A tryptophan sits in a loop directly before the Cys-Gly-Pro-Cys motif of this target, a TlpA disulfide reductase family protein from Odoribacter. The binder facing it is a 77-residue miniprotein. The structures and binding effects described here, however plausible, are predictions and have not been measured.

Target sequence: MAAQAPDFTLPTPDGGQVSLYSVKGKLKIIDFWASWCGPCRMENPNMVKLYDDFKDKGLAVISVSLDERKAAWTQAIQKDGMPWVHVSDLKGWKSEVVKLYNVDSVPCILVLDENNRILAKNIRAEKLRAFVEERLGK

Starting binder: QDEMYRRMERELREFIRENNGNVSPEDFMRWFFRRFGLNPDGDFGRFTRRDYDRLIDRDEFDLFQYLMDFYLYLIYR

Predicted starting complex, target first:
Amino acid sequence: MAAQAPDFTLPTPDGGQVSLYSVKGKLKIIDFWASWCGPCRMENPNMVKLYDDFKDKGLAVISVSLDERKAAWTQAIQKDGMPWVHVSDLKGWKSEVVKLYNVDSVPCILVLDENNRILAKNIRAEKLRAFVEERLGK
Amino acid sequence: QDEMYRRMERELREFIRENNGNVSPEDFMRWFFRRFGLNPDGDFGRFTRRDYDRLIDRDEFDLFQYLMDFYLYLIYR
């Protein structure tokens, strides 16, 4: 029995509110990252390519930032070209969602089905692409 | 006064040059943490809460973030 990912609702860069459960997709990726996280920044291009390839085949991404400074967060989104949903409470490691998901390092990703059941955790870029391709097609 | 930042920029440029531009984010993390006498808790492809706390405690987080942005500029320009 796959565990259910808990819902959360966090602000977007422009001041809106988005919940995990409001983000729809056949596969959904939760991506915990930060602008100051070097390994995250180097993996972001891989996620951008994956999203571009599969956004019309049912892949959704929601990135949750552990930034504490809004300007750094939004500038990194722009520089890395990440056009999907982004949220943050700007509380870093003290974020309730970080605690809820027991995130102790970044990058940290979860792959969910359309019903928010957890299918995989922390699979790397090549394995992540293979996982998505297997379920959504090439 | 940005003399420390300028010195670190020169050292990072030299590190990248010595490796013919083949410096992964893991290599950058290794270089930076060793330069400041730190050892990461995980592999160099992850940044842990403890790694973050060490940089904050030593007042080196802003320098780390600056050099990471500079590294990305040098690698992806």
């Amino acid at each position: 029995m796959a565990a259910q990912a808990p819902d959360f609702t966090l602000p977007t860069p422009d001041g809106g509110q988005v919940s995990l459960y409001s983000v729809k997709g056949k596969l959904k990726i939760i991506d915990f990252w930060a602008s100051w996280c070097g390994p995250c920044r180097m993996e972001n291009p891989n996620m951008v390519k994956l999203y571009d390839d599969f956004k019309d085949k049912g892949l959704a991404v929601i990135s949750v930032s552990l930034d504490e400074r809004k300007a750094a967060w939004t500038q990194a989104i722009q520089k890395d070209g990440m056009p999907w949903v982004h949220v943050s409470d700007l509380k870093g490691w003290k974020s309730e969602v970080v605690k809820l998901y027991n995130v102790d390092s970044v990058p940290c990703i979860l792959v969910l089905d359309e019903n928010n059941r957890i299918l995989a955790k922390n699979i790397r870029a090549e394995k992540l692409r293979a996982f998505v391709e297997e379920r959504l097609g090439k | 006064q940005d003399e420390m930042y300028r010195r670190m920029e020169r050292e990072l440029r030299e590190f990248i040059r010595e490796n013919n531009g083949n410096v992964s984010p893991e290599d950058f993390m290794r270089w930076f943490f060793r330069r400041f006498g730190l050892n990461p808790d995980g592999d160099f492809g992850r940044f842990t809460r403890r790694d973050y706390d060490r940089l904050i405690d030593r007042d080196e987080f802003d320098l780390f973030q600056y050099l990471m942005d500079f590294y990305l500029y040098l690698i992806y320009r």

That tryptophan is the target's Trp36, and the binder's Phe47, Phe61 and Gln65 gather around it. Binder helix 2 lies against the target's Gly38, Pro39 and Met42, while a binder loop and the start of helix 3 follow the target's Asp104 to Pro107. Every edit is made in the binder, and each mutant is built on the running best and compared with it.

Are G45F and R49W together likely to hurt the interaction with the target?

Result: Yes, predicted binding falls sharply, and the starting design remains the running best. Binder Gly45, in the loop, only grazes target Pro39 and Pro107. Binder Arg49, in helix 3, rests on target Trp93 and makes a backbone hydrogen bond with target Asp104. The mutant cannot be placed reliably, so crowding by the new rings is only a guess.

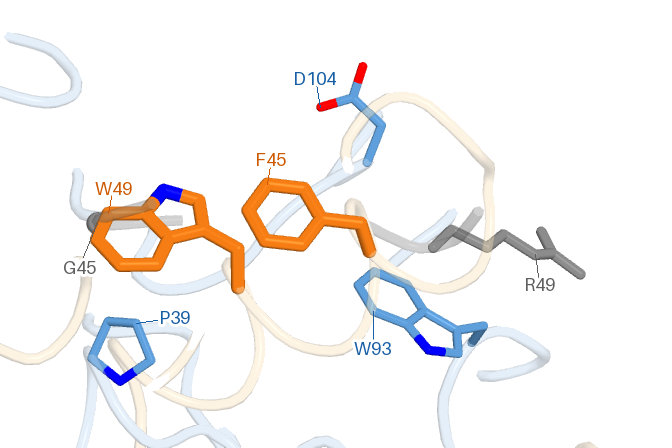
G45F and R49W laid onto the earlier design's pose, with old side chains gray, new ones orange and target Pro39, Trp93 and Asp104 blue. Dashes in these pictures mark polar contacts in a single prediction; a bond that most other predictions lack is treated as absent in the text.

Judge the Y52I and F64W mutant: does binding drop?

Result: Yes, it is predicted to drop, and both edits are discarded. In helix 3, binder Tyr52 hydrogen-bonds to target Glu68 and leans on target Trp93. Isoleucine, with no ring or hydroxyl, touches target Trp36 instead. In helix 4, binder Trp64 gains a hydrogen bond to the backbone of Trp36, a residue phenylalanine only brushed, but this apparently does not compensate.

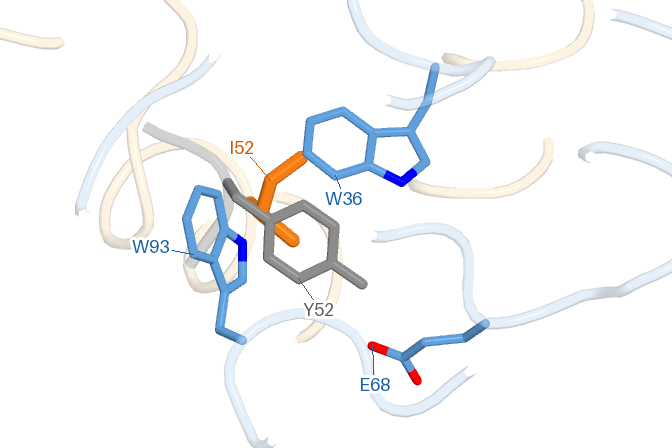
Y52I beside target Trp36, Glu68 and Trp93.

Is it true that M29R and Q65M would leave binding unaffected?

Result: No, predicted binding weakens, so the running best stands. Binder Met29, in helix 2, lies on target Pro39, a nonpolar ring with little to offer a charge, and arginine finds no stable partner. In helix 4, binder Met65 touches target Trp36 as glutamine did. The whole binder also shifts, which makes the cause hard to locate.

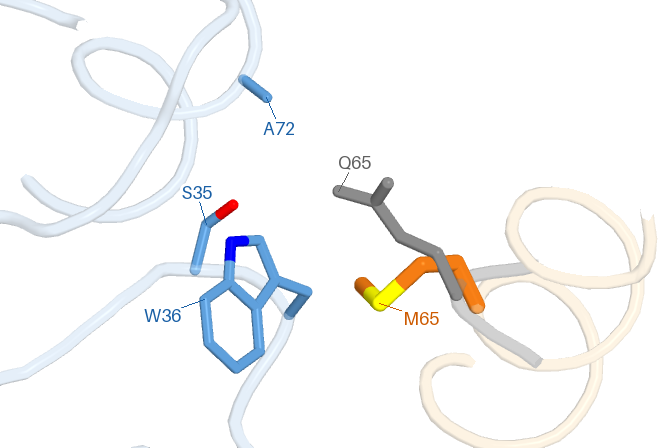
Q65M near target Ser35, Trp36 and Ala72.

After F47M and Y73D, does binding go down?

Result: No, it is predicted to go up, and this mutant becomes the running best. In the loop, binder Met47 keeps phenylalanine's contacts with target Trp36 and Cys37 and its backbone hydrogen bond with target Val106, and the flexible chain also reaches target Pro39. In helix 4, binder Tyr73 had no lasting contact, whereas aspartate forms a salt bridge with target Lys79. Either edit could account for the gain.

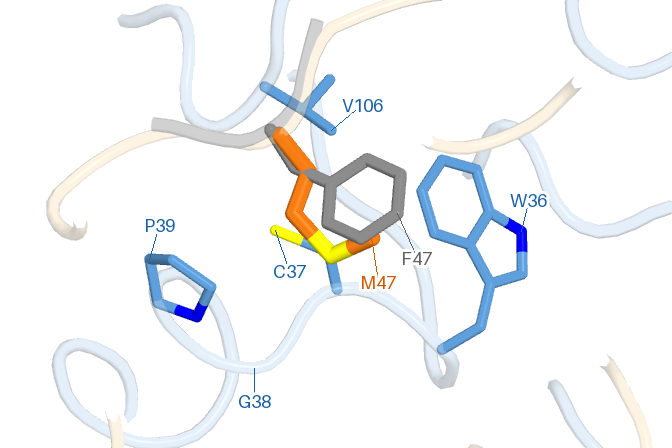
F47M among target Trp36, Cys37, Pro39 and Val106.

How do R46Y and M68L rate as changes to the binder?

Result: Beneficial, the prediction says, and both are carried forward. Binder Arg46, in the loop, hydrogen-bonds to target Ser105. Tyrosine trades that bond for contact with target Val106, Pro107 and Arg124, and may also avoid repulsion between the arginines. In helix 4, binder Leu68 touches target Trp36 as well as the Gly38 that methionine reached, suggesting a snugger fit.

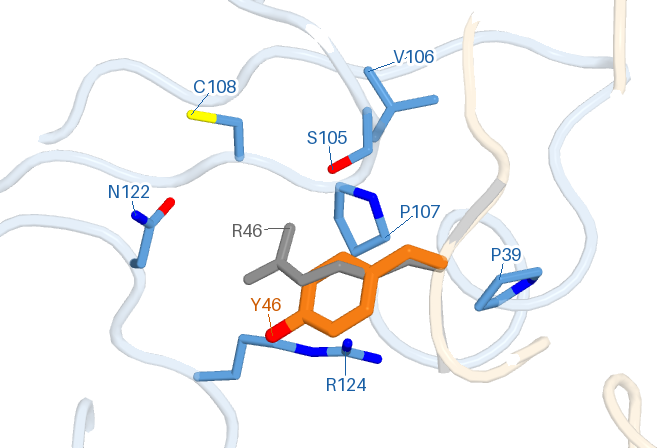
R46Y beside target Ser105, Val106, Pro107 and Arg124.

Would L68M with L72Y be likely to harm the interaction?

Result: Yes, the predicted loss is large, and neither edit stays. Back as methionine, binder residue 68 touches target Trp36 but loses Gly38. One turn along helix 4, binder Tyr72 lies against target Arg41 as leucine did, while binder Tyr76 comes off target Met42. The bulkier ring may disturb how the helix sits.

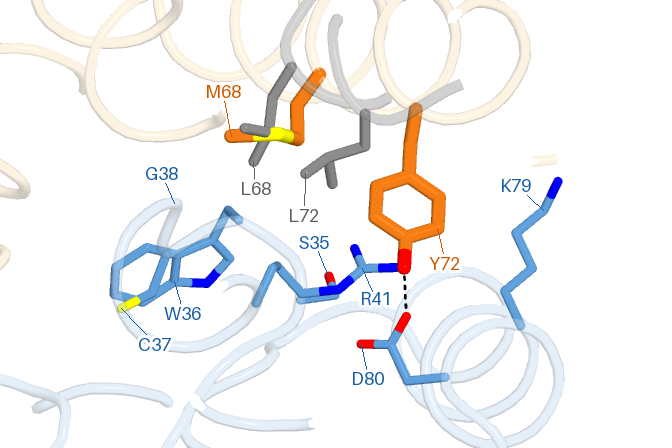
L68M and L72Y near target Trp36, Gly38 and Arg41.

Judge F44W with Q65D: does binding fall?

Result: Yes, it falls in the prediction, and the running best is unchanged. Binder residue 44, in the loop, only skims target Pro39 with either ring. In the running best, binder Gln65 hydrogen-bonds to target Ser35 and lies on Trp36. The shorter, charged aspartate loses the bond and hardly reaches the tryptophan, making it the likelier cause.

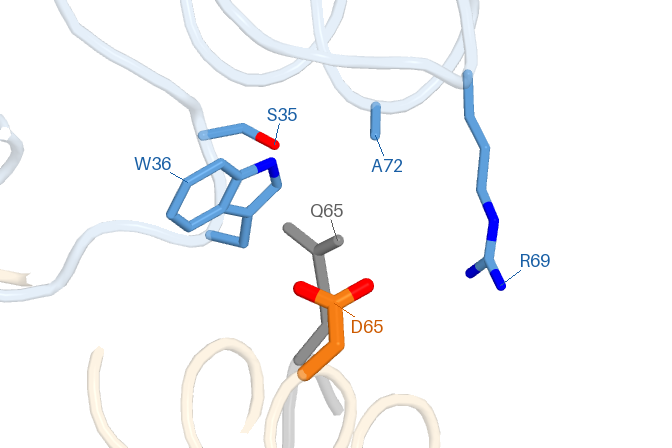
Q65D beside target Ser35 and Trp36.

Would M29Q and L68A leave binding as it is?

Result: No, predicted binding drops steeply, and the mutant is set aside. Binder Gln29 still meets target Pro39, as methionine did. Binder Ala68, however, has no steady hold on the target, where leucine covered Trp36 and Gly38. A methyl group is probably too small to fill that space.

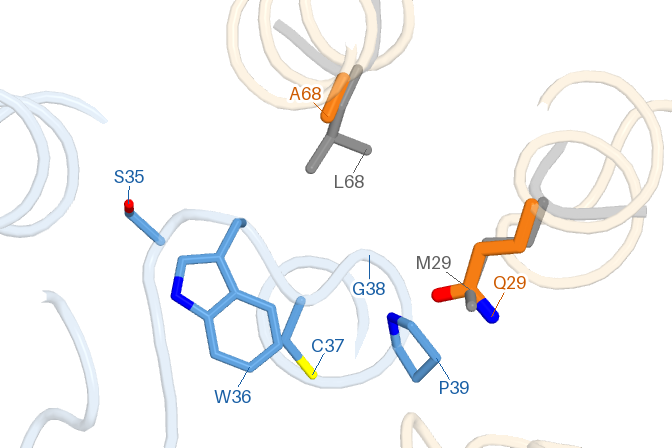
L68A and M29Q near target Trp36, Gly38 and Pro39.

With Q65Y and L68Y in place, does binding weaken?

Result: Yes, greatly, according to the prediction, so neither is kept. Binder Gln65 and Leu68 sit on neighboring turns of helix 4, fitted against target Ser35, Trp36 and Gly38. With tyrosines there, no trustworthy binding arrangement emerges. The rings may be too large, though there are no new contacts to check.

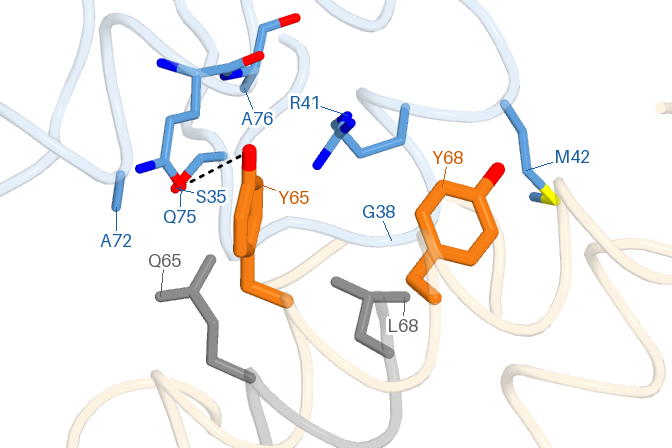
Q65Y and L68Y near target Ser35, Gly38 and Arg41.

How would you rate F44L together with D69E?

Result: Beneficial in the prediction, and this is the new running best. Binder Leu44 gives up phenylalanine's faint touch on target Pro39. In helix 4, binder Asp69 pairs with target Arg41, and glutamate, one carbon longer, forms salt bridges with both Arg41 and target Lys79. That reach is a plausible source of the gain, although the edits are not tested apart.

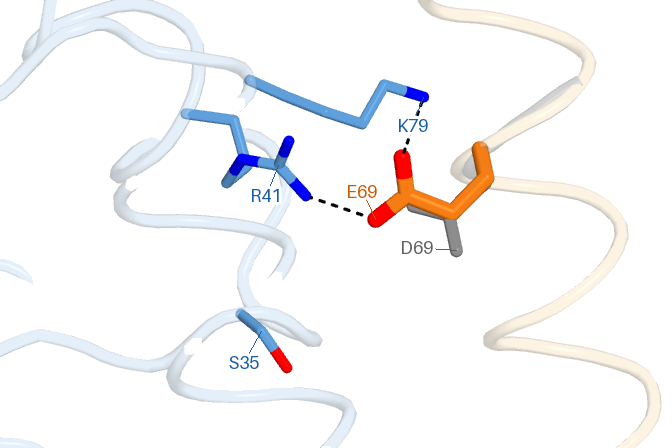
D69E beside target Arg41 and Lys79.

Are Y46Q and F61M likely to hurt the interaction?

Result: No, predicted binding stays about the same, and the running best keeps its place. Binder Tyr46 by now lies on target Ser105 and Pro107; glutamine loses the proline but hydrogen-bonds to the serine. In helix 4, binder Phe61 touches target Trp36 and Arg69, and methionine keeps only Trp36. Both positions seem to have some latitude, unless the effects cancel.

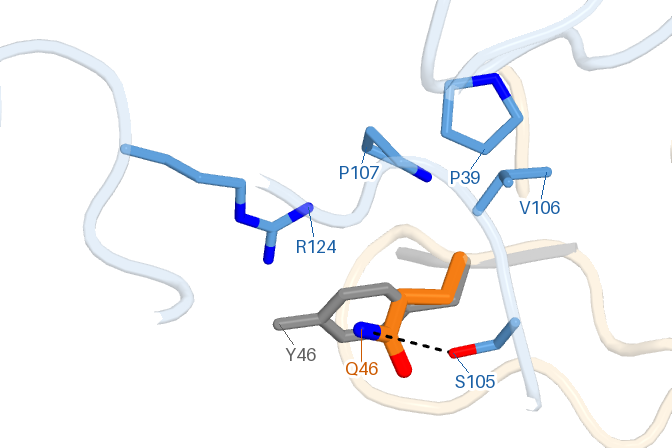
Y46Q near target Ser105 and Pro107.

Judge the F61M and Q65E mutant: does binding decline?

Result: Yes, a large decline is predicted, and the edits are dropped. Binder Met61 again keeps only target Trp36. Binder Glu65 stays on Trp36 and gains a salt bridge with target Arg69, but loses the hydrogen bond to target Ser35. Since F61M was tolerated alongside Y46Q, suspicion falls on Q65E. Glutamate has glutamine's shape, but its charged tip cannot donate a hydrogen bond.

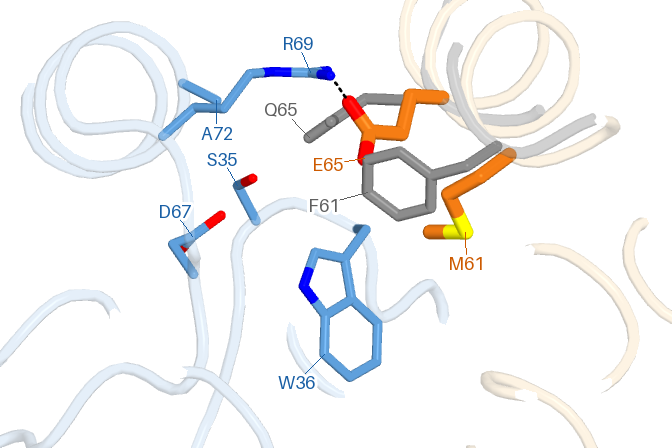
Q65E and F61M near target Ser35, Trp36 and Arg69.

Is binding unaffected by D62E and L68E?

Result: No, it is expected to drop, so the running best stands. In helix 4, binder Asp62 forms a salt bridge with target Arg69, which the longer glutamate fails to hold. Binder Glu68 stays on target Gly38 and hydrogen-bonds to its backbone, but leaves Trp36. A charge is probably a poor exchange for leucine's nonpolar surface here.

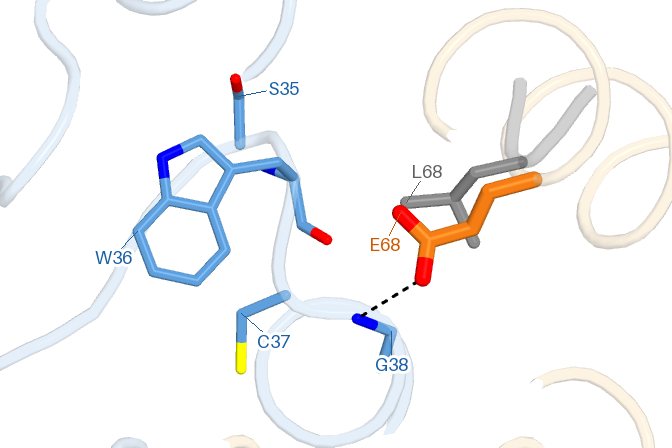
L68E beside target Trp36 and Gly38.

After F61E and L72I, does binding go down?

Result: Yes, the prediction is weaker, and neither edit is retained. Binder Glu61 loses phenylalanine's contacts with target Trp36 and Arg69. Since methionine stayed on the tryptophan, this position probably needs a nonpolar side chain. Binder Ile72 meets target Arg41 as leucine did, while in helix 2 binder Pro25 slips off target Gly38 and Pro39.

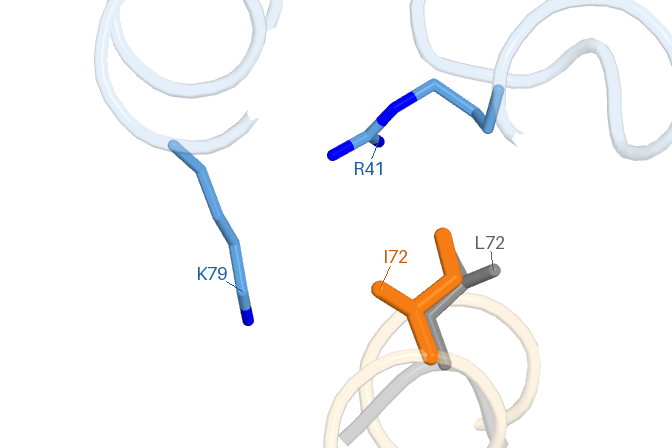
L72I near target Arg41 and Lys79.

How does the pair M47L and E69L rate?

Result: Harmful, by prediction, and the running best is unchanged. Binder Leu47 keeps methionine's contacts with target Trp36 and Cys37 and the backbone bond with Val106. Uncharged binder Leu69 loses glutamate's salt bridges to target Arg41 and Lys79, the more evident explanation, though contacts along helix 2 also rearrange.

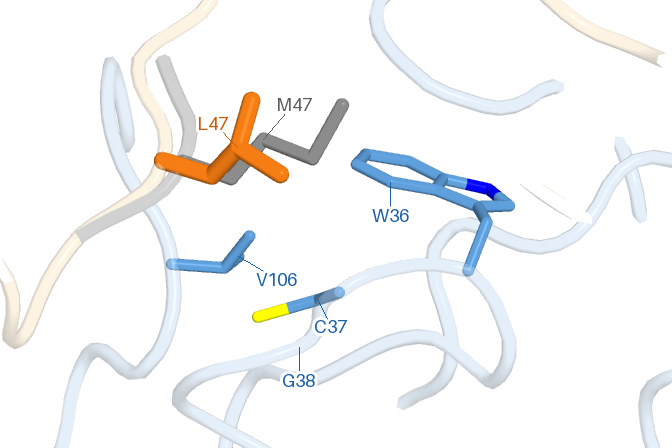
M47L among target Trp36, Cys37 and Val106.

Are E69D and Y76W likely to impair the interaction?

Result: Yes, predicted binding weakens, and the mutant is not kept. Binder Asp69 holds target Arg41 but falls short of Lys79, which again suggests that length matters. At the end of helix 4, binder Trp76 keeps tyrosine's contact with target Met42 and adds target Pro45, yet the pair still comes out behind.

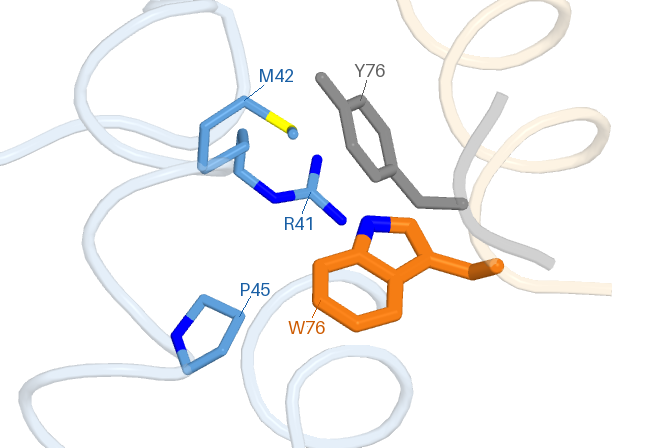
Y76W near target Met42 and Pro45.

The best design overall carries F44L, R46Y, F47M, M68L, D69E and Y73D. Its predicted binding is far better than that of the start, and its interface is modelled with confidence.

Final binder: QDEMYRRMERELREFIRENNGNVSPEDFMRWFFRRFGLNPDGDLGYMTRRDYDRLIDRDEFDLFQYLLEFYLDLIYR

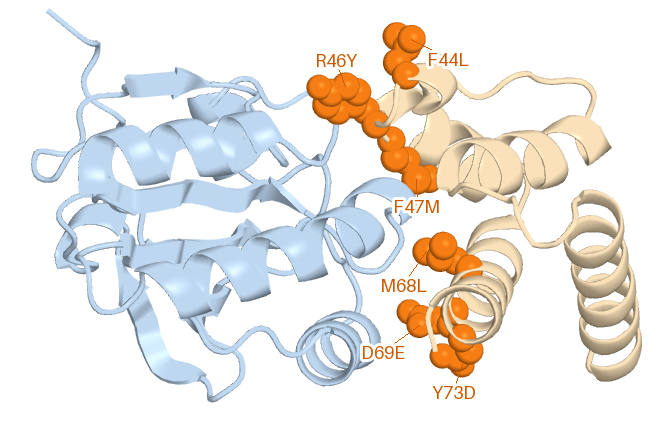
The final complex, with the target pale blue, the binder pale orange and side chains that differ from the start as orange spheres.

What, then, does this target want? Because the edits come in pairs, each preference is an inference. The predictions favor close, largely nonpolar cover for target Trp36, supplied by binder Met47, Tyr52, Phe61 and Leu68. Leucine at 68 also fits against target Gly38, and mutants with a smaller, longer, aromatic or charged residue there all fare worse. The same holds for every replacement of binder Gln65, whose neutral amide bonds to target Ser35 while the side chain rests on Trp36.

Around this center, the predictions favor acids of the right length: binder Asp62 for target Arg69, binder Glu69 for target Arg41 and Lys79, and binder Asp73 for Lys79. Binder Tyr52 offers its hydroxyl to target Glu68, and Leu72 and Tyr76 cover target Arg41 and Met42. Backbone bonds from binder residues 47 and 49 hold target Val106 and Asp104, while position 46 appears to accept tyrosine or glutamine. The predictions argue against charges at binder positions 61, 65 and 68, against shortening or neutralizing binder Glu69, and against adding large rings where the fit is already close.